# Editing a nanobody against a RapZ C-terminal domain protein

The starting design was a 119-residue nanobody modelled against the strands and neighbouring helices of its target, a RapZ C-terminal domain-containing protein from Actinomycetes. All structures and binding effects here are computed, so they are plausible guesses rather than measurements.

Target: MTNAPLVRIVSFGYGHDDPPTATITYDLRVLFRNPHRDPAMRYLTGLDDAVYTHVLATPGIERVATNAADTARGLLADTGGPIVIATGCVGGRHRSVGMARRIAEHLHAAGTDVDIDHRDVHRDVLPTVTHRAH

Starting design: EVQLLESGGGEVQPGGSLRLSCAASGFTLSRRPVSWYRQAPGKQREWVSVIRWDGTIRYAESVKGRFTISRDNAKNTLYLQMSSLRAEDTAVYYCAKDAVTPSGKLQYWGQGTLVTVKP

Backbone model:
Amino acid sequence: MTNAPLVRIVSFGYGHDDPPTATITYDLRVLFRNPHRDPAMRYLTGLDDAVYTHVLATPGIERVATNAADTARGLLADTGGPIVIATGCVGGRHRSVGMARRIAEHLHAAGTDVDIDHRDVHRDVLPTVTHRAH
Amino acid sequence: EVQLLESGGGEVQPGGSLRLSCAASGFTLSRRPVSWYRQAPGKQREWVSVIRWDGTIRYAESVKGRFTISRDNAKNTLYLQMSSLRAEDTAVYYCAKDAVTPSGKLQYWGQGTLVTVKP
């Protein structure tokens, strides 16, 4: 049996517990607004294809995902790891999950073993008022 | 290749107990997030419990206090101890590795194990 992968990605919500300890944390709240135009998406997650597609269509998300994966691969080669990348949004259900999945897809496609931990994906939907930094 | 095989399902009376097992191969369960899900007839699959990579455990509110997730690293096996079972717990139970696929869906699922709680 192989040990745990040397690259791990944690998605989380700033509105829940404290941010996880990570090598690099991507705060998606400020640059990647996620207005929920479809009320049905509010209670879906980034694990659902419709939400994932919506997240990926947001300008800049793919650029960050590609560069984060390249950085993680480079840091792993340079340091031997472990490398932990955290992706955070307010609720930890949509943008952070979608970003984590996309980074991991790029790493997997490049042959790098990676796991994802979606810390808050199944937590309750936060009230909109807690999103005041956006 | 990653494989997950659930077992331990069956019929049980209300208030009864069952222990589900999920044998993993192709990866080490230790320090990796692994979850239990269930799907009742006609319903969407729902999350039940997770052990996260740091050992943190979370439960869905509907099962908290009645179900216990654990793993045995030496056997590379995830468990779900279910007690105080109710009719609404009737479902096919799946373990799942929360990881990457090219499509971005939850990675590897077993074929599931059926738990039936008699009315």

Numbering is sequential along each chain, not an antibody scheme. Residues belong to the binder unless marked as the target's.

In CDR1, R32 formed salt bridges with target D113 and D115. In CDR2, R52 paired with target D117, while W53 covered target R8, V10 and V84. CDR3 set V100 against target A104, E105 and I116, and framework residues Y37 and W47 met target H122. Each mutant was made from the best design so far, called the working design.

## 1. D98I, A99F, S103R

The computed guess was that D98I, A99F and S103R together weakened binding. In CDR3, D98 had only grazed target I116 and A99 target D115, while S103 had no regular partner. The mutant could not be placed reliably, and those sparse contacts did not explain the loss.

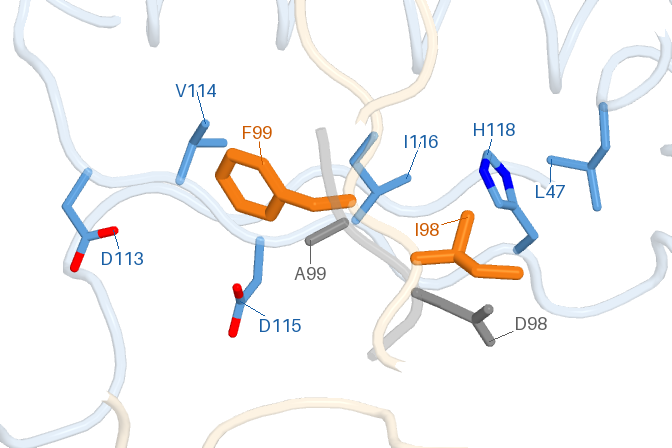
D98I and A99F overlaid on the earlier pose near target D115 and I116, with old side chains gray, new ones orange and target residues blue. Each close-up shows one of several predicted models, with close polar atoms joined by dashes; a bond that most other predictions lack is treated as absent in the text.

## 2. G104K

The G104K edit compromised predicted affinity. The backbone of G104, in CDR3, had hydrogen-bonded to target R101, and the mutant found no dependable pose. In this arrangement of the loop, lysine may have brought bulk and positive charge too near that arginine.

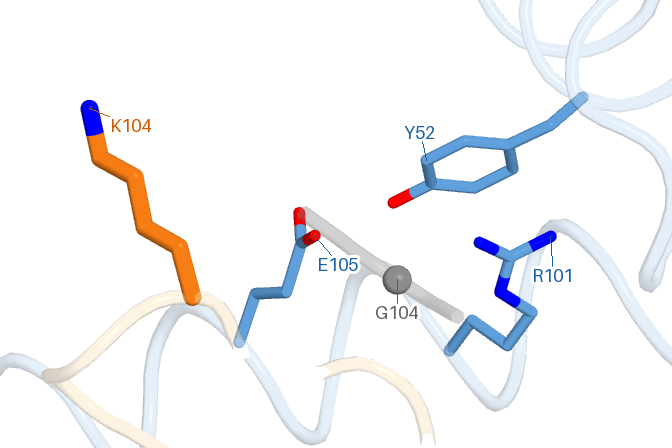
G104K overlaid on the earlier pose, with target Y52, R101 and E105.

## 3. R58K, D98Y, K105I

Judged against the working design, R58K, D98Y and K105I conferred diminished predicted binding. R58 in CDR2 had paired with target D17, and K105 in CDR3 with target D49. Isoleucine cannot keep a salt bridge, but with the pose uncertain, the shorter lysine or bulky tyrosine could also have been responsible.

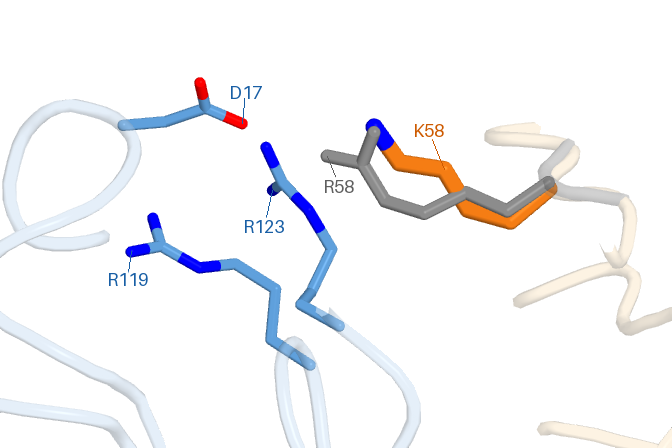
R58K overlaid on the earlier pose, with target D17, R119 and R123.

## 4. F27T, R32L, W53F

All told, the F27T, R32L, W53F mutant was predicted to bind more weakly. F27 in CDR1 had no lasting contact. Leucine could not reproduce the salt bridges of R32, nor phenylalanine the hydrogen bond from W53 to target D117. Either loss may have mattered, though no clear pose emerged.

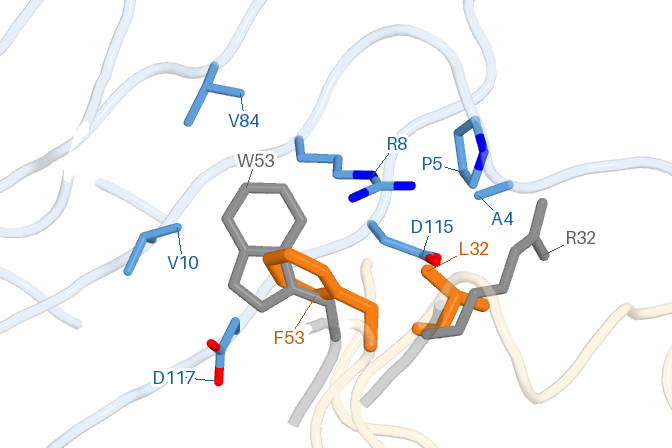
R32L and W53F overlaid on the earlier pose, with target P5, R8, D115 and D117.

## 5. G26L, F27H, P33H

The expectation was that G26L, F27H and P33H weakened binding. Of these CDR1 residues, only P33 had consistently touched the target, at D117. The mutant's placement was unresolved, and an altered loop shape was one possible cause.

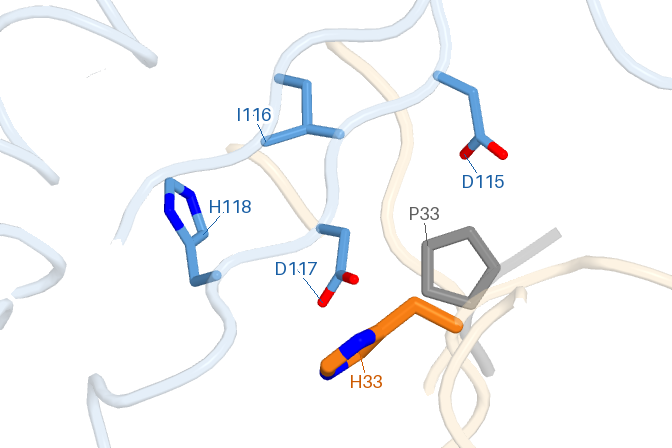
P33H beside target D115 through H118.

## 6. R31K

The R31K edit lowered modelled affinity. R31 in CDR1 had sat near the like-charged target R8. Lysine preserved that charge, so the contacts did not explain why the mutant fared worse and lacked a convincing pose.

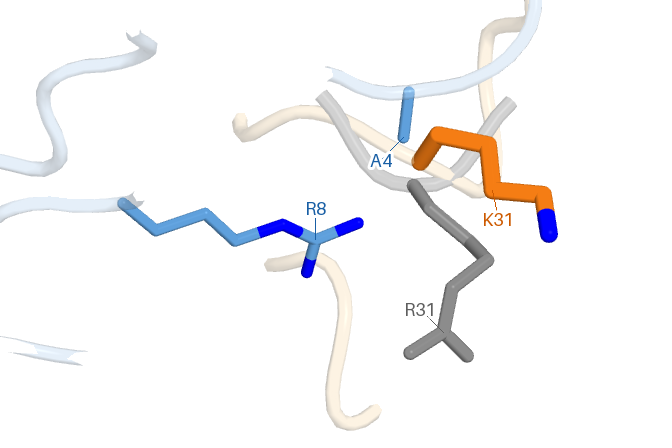
R31K with target A4 and R8.

## 7. R32Y, G104K

Against the working design, R32Y with G104K gave poorer predicted binding. Tyrosine removed the charge that had paired with target D113 and D115, and no trustworthy pose remained. G104K had already hurt alone, leaving the cost of R32Y unknown.

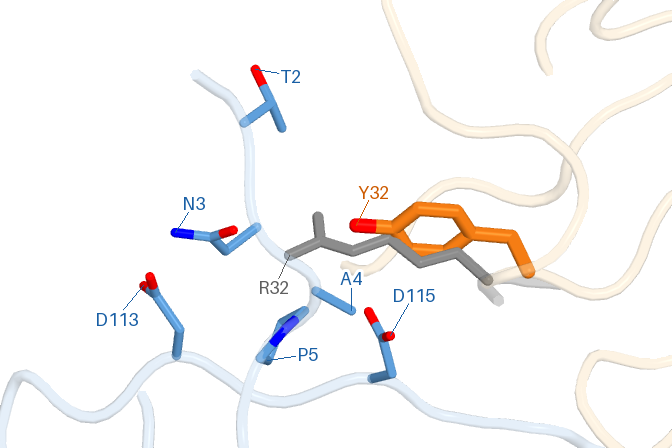
R32Y with target N3, P5, D113 and D115.

## 8. K97R, V100I

Overall, the K97R, V100I mutant was expected to bind more weakly. In CDR3, K97 had paired with target D115, and V100 had nestled between a target helix and strand. Both edits kept the chemistry but added size, suggesting a tight fit, although the mutant could not be positioned with confidence.

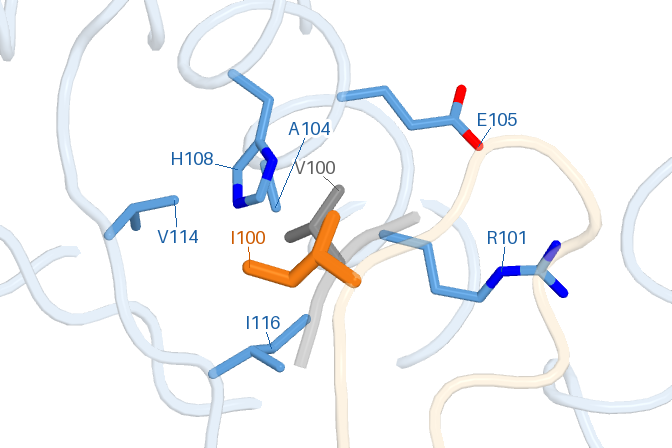
V100I with target A104, E105 and I116.

## 9. S30G, L106K

The prediction was that S30G with L106K weakened binding. S30 in CDR1 had merely brushed target A4, whereas L106 in CDR3 had rested on target L47. No settled pose emerged. Charge beside that leucine, or a looser CDR1, may have been costly. The starting sequence remained the working design.

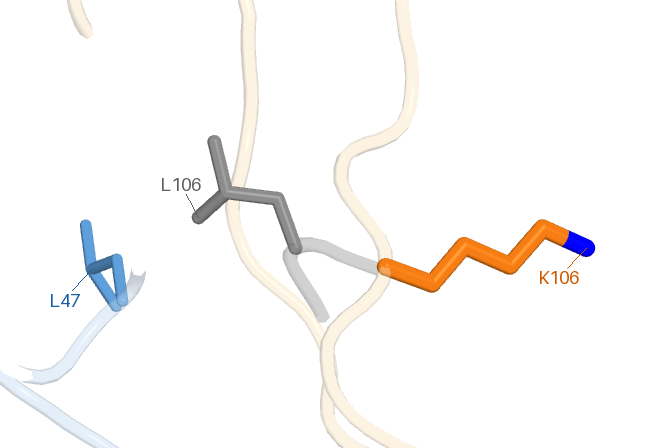
L106K beside target L47.

## 10. R31G, P33T

The R31G and P33T edits boosted predicted affinity. Glycine removed the positive charge near target R8 and hydrogen-bonded to that residue through its backbone. Where proline had only leaned on target D117, threonine offered it a hydrogen bond. Either change could have helped, and both were carried forward.

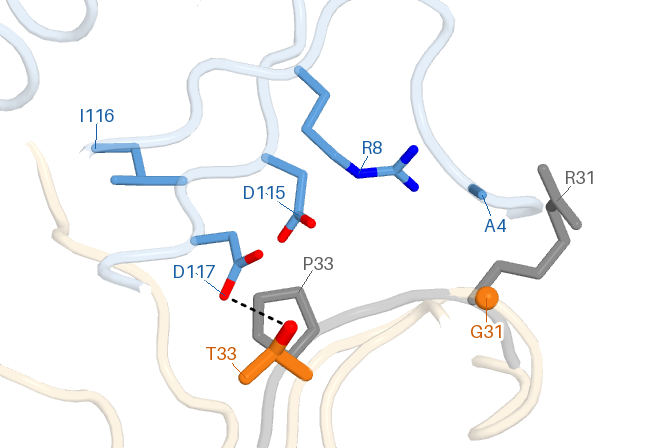
R31G and P33T with target R8, D115 and D117.

## 11. G104E

Judged against the new working design, G104E diminished computed binding. G104 now only skimmed target R101. Glutamate might have paired with that arginine, but the mutant had no reliable pose, suggesting that opposite charge alone was insufficient here.

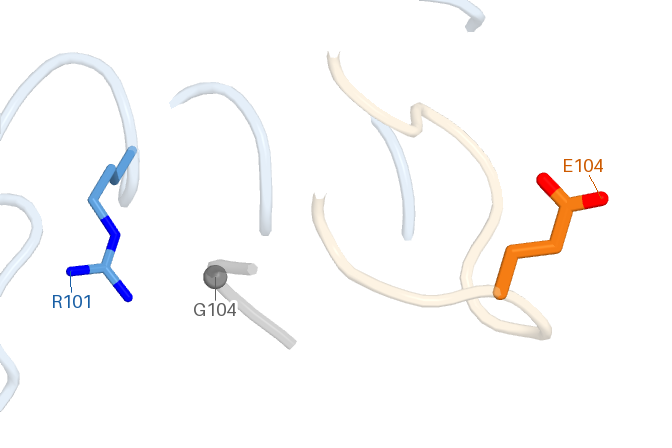
G104E overlaid on the earlier pose beside target R101.

## 12. T33Y

All told, the T33Y mutant was predicted to bind more strongly. It gave up threonine's hydrogen bond to target D117, but lay along target I116, D117 and H118 and hydrogen-bonded to the backbone of the last. Its own backbone bonded to target D115. Broader coverage of the strand probably outweighed the loss, and T33Y was kept.

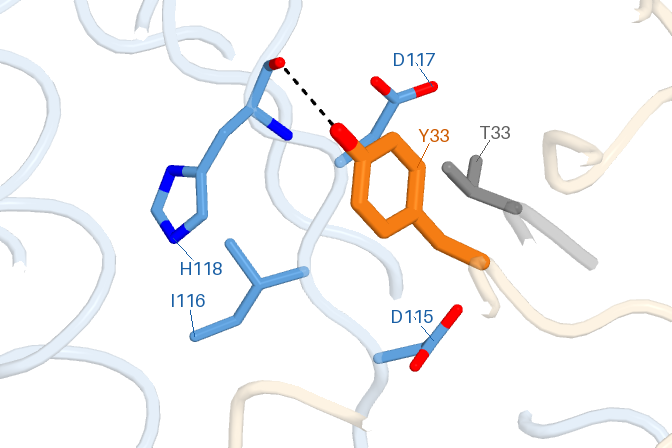
T33Y with target D115 through H118.

## 13. G104K, L106S

The computed guess was that G104K with L106S weakened binding. L106 had by now been resting on target Y52 and R101. Serine instead touched target L47 and hydrogen-bonded to its backbone. K104 grazed target D49 where glycine had no steady partner, and V100 gained contact with target V114. These gains apparently fell short, but neither edit could be blamed alone.

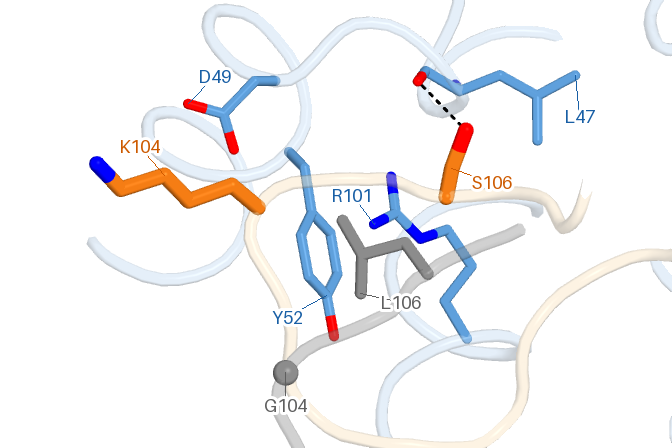
L106S and G104K with target L47, D49, Y52 and R101.

## 14. V100L, T101R

The V100L and T101R edits compromised predicted affinity. V100 had pressed against target E105, whereas leucine only brushed target H108. Next along CDR3, arginine made glancing contacts with target E105 and H108, adding little to threonine's light touch on the latter. The longer side chains seemed to fit this helix less well.

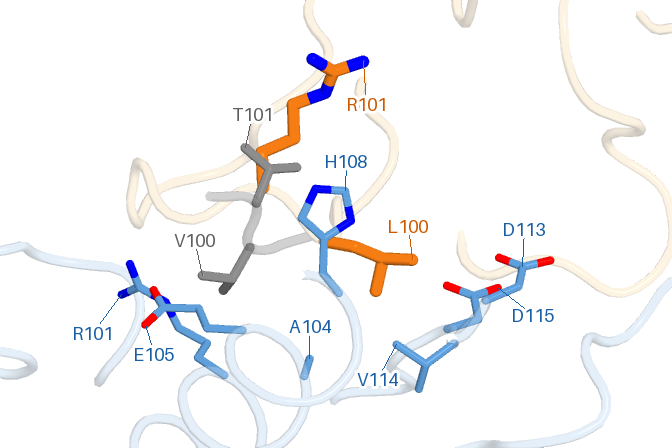
V100L and T101R with target A104, E105 and H108.

## 15. Y33T, R52S, L106S

Judged against the working design, Y33T, R52S and L106S conferred greatly improved predicted binding. T33 covered less of the strand than tyrosine, but kept the backbone bond to target D115 and added a side-chain one. S52 replaced arginine's salt bridge to target D117 with a hydrogen bond, and R58 took over the bridge. S106 again traded target Y52 and R101 for target L47 and its backbone.

Elsewhere, W53 gained contact with target I9 and D115. R58 left the like-charged target R123 and lost its bond to the backbone of target R119, while D98 lost one to target H118. Smaller side chains may have let the interface settle more closely, though no single edit could be credited. All three were carried forward.

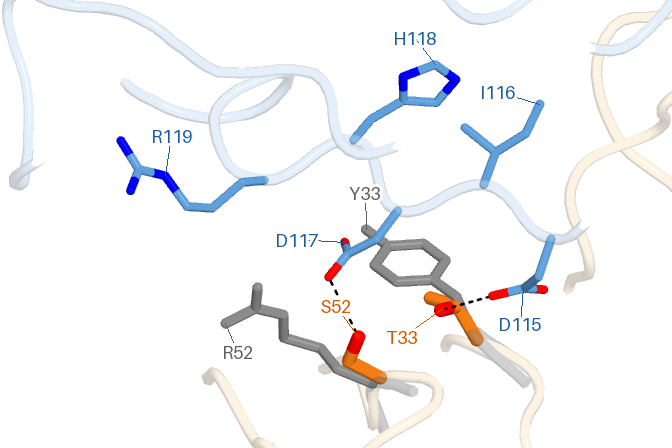
Y33T and R52S with target D115 through R119.

## 16. G104K

All told, the G104K mutant was predicted to bind about as well as the working design. Lysine lay against target D49, which glycine had hardly reached. Facing this acidic residue instead of target R101 may explain why an edit that hurt in mutant 2 was now tolerated. It was not kept.

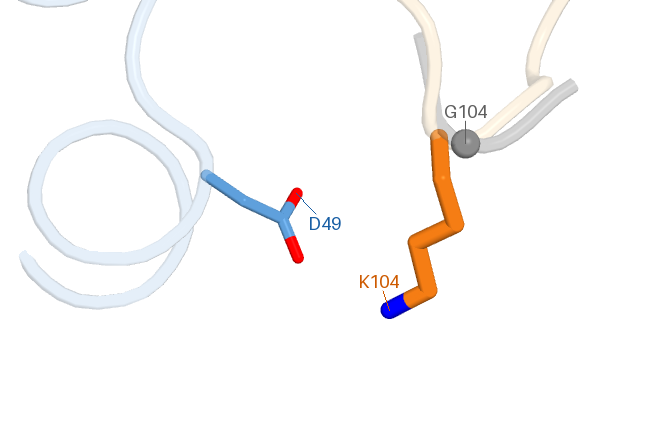
G104K beside target D49.

## The final design and what the target wants

Mutant 15 was the best overall. It differed from the start by R31G, P33T, R52S and L106S, with far better predicted binding and a confidently modelled interface.

Final design: EVQLLESGGGEVQPGGSLRLSCAASGFTLSGRTVSWYRQAPGKQREWVSVISWDGTIRYAESVKGRFTISRDNAKNTLYLQMSSLRAEDTAVYYCAKDAVTPSGKSQYWGQGTLVTVKP

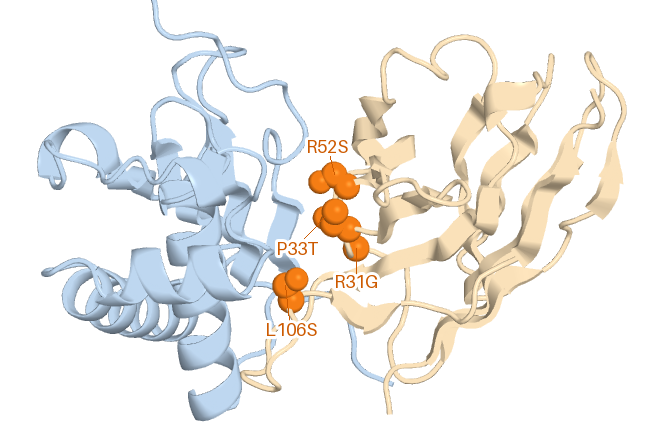
The final complex, with the target pale blue, the binder pale orange and side chains differing from the start as orange spheres.

The predictions favored a binder organised around target D113, D115 and D117. Arginines at 32 and 58 supplied salt bridges, and small hydroxyl side chains at 33 and 52 supplied hydrogen bonds. Position 33 needed judging in context, since tyrosine beat threonine while R52 and L106 were present.

Around that centre, they favored tryptophan at 53 over target R8 through V10, aromatics at 37 and 47 against target H122, and a compact valine at 100 between helix and strand. Glycine at 31 and serine at 106 belonged to successful combinations but were never tested alone.

The predictions argued against positive charge at 31 near target R8, and against adding charge at 104 while it faced target R101. They also disfavored replacing R32 or W53 and enlarging V100, although that evidence came only from mutants with several edits.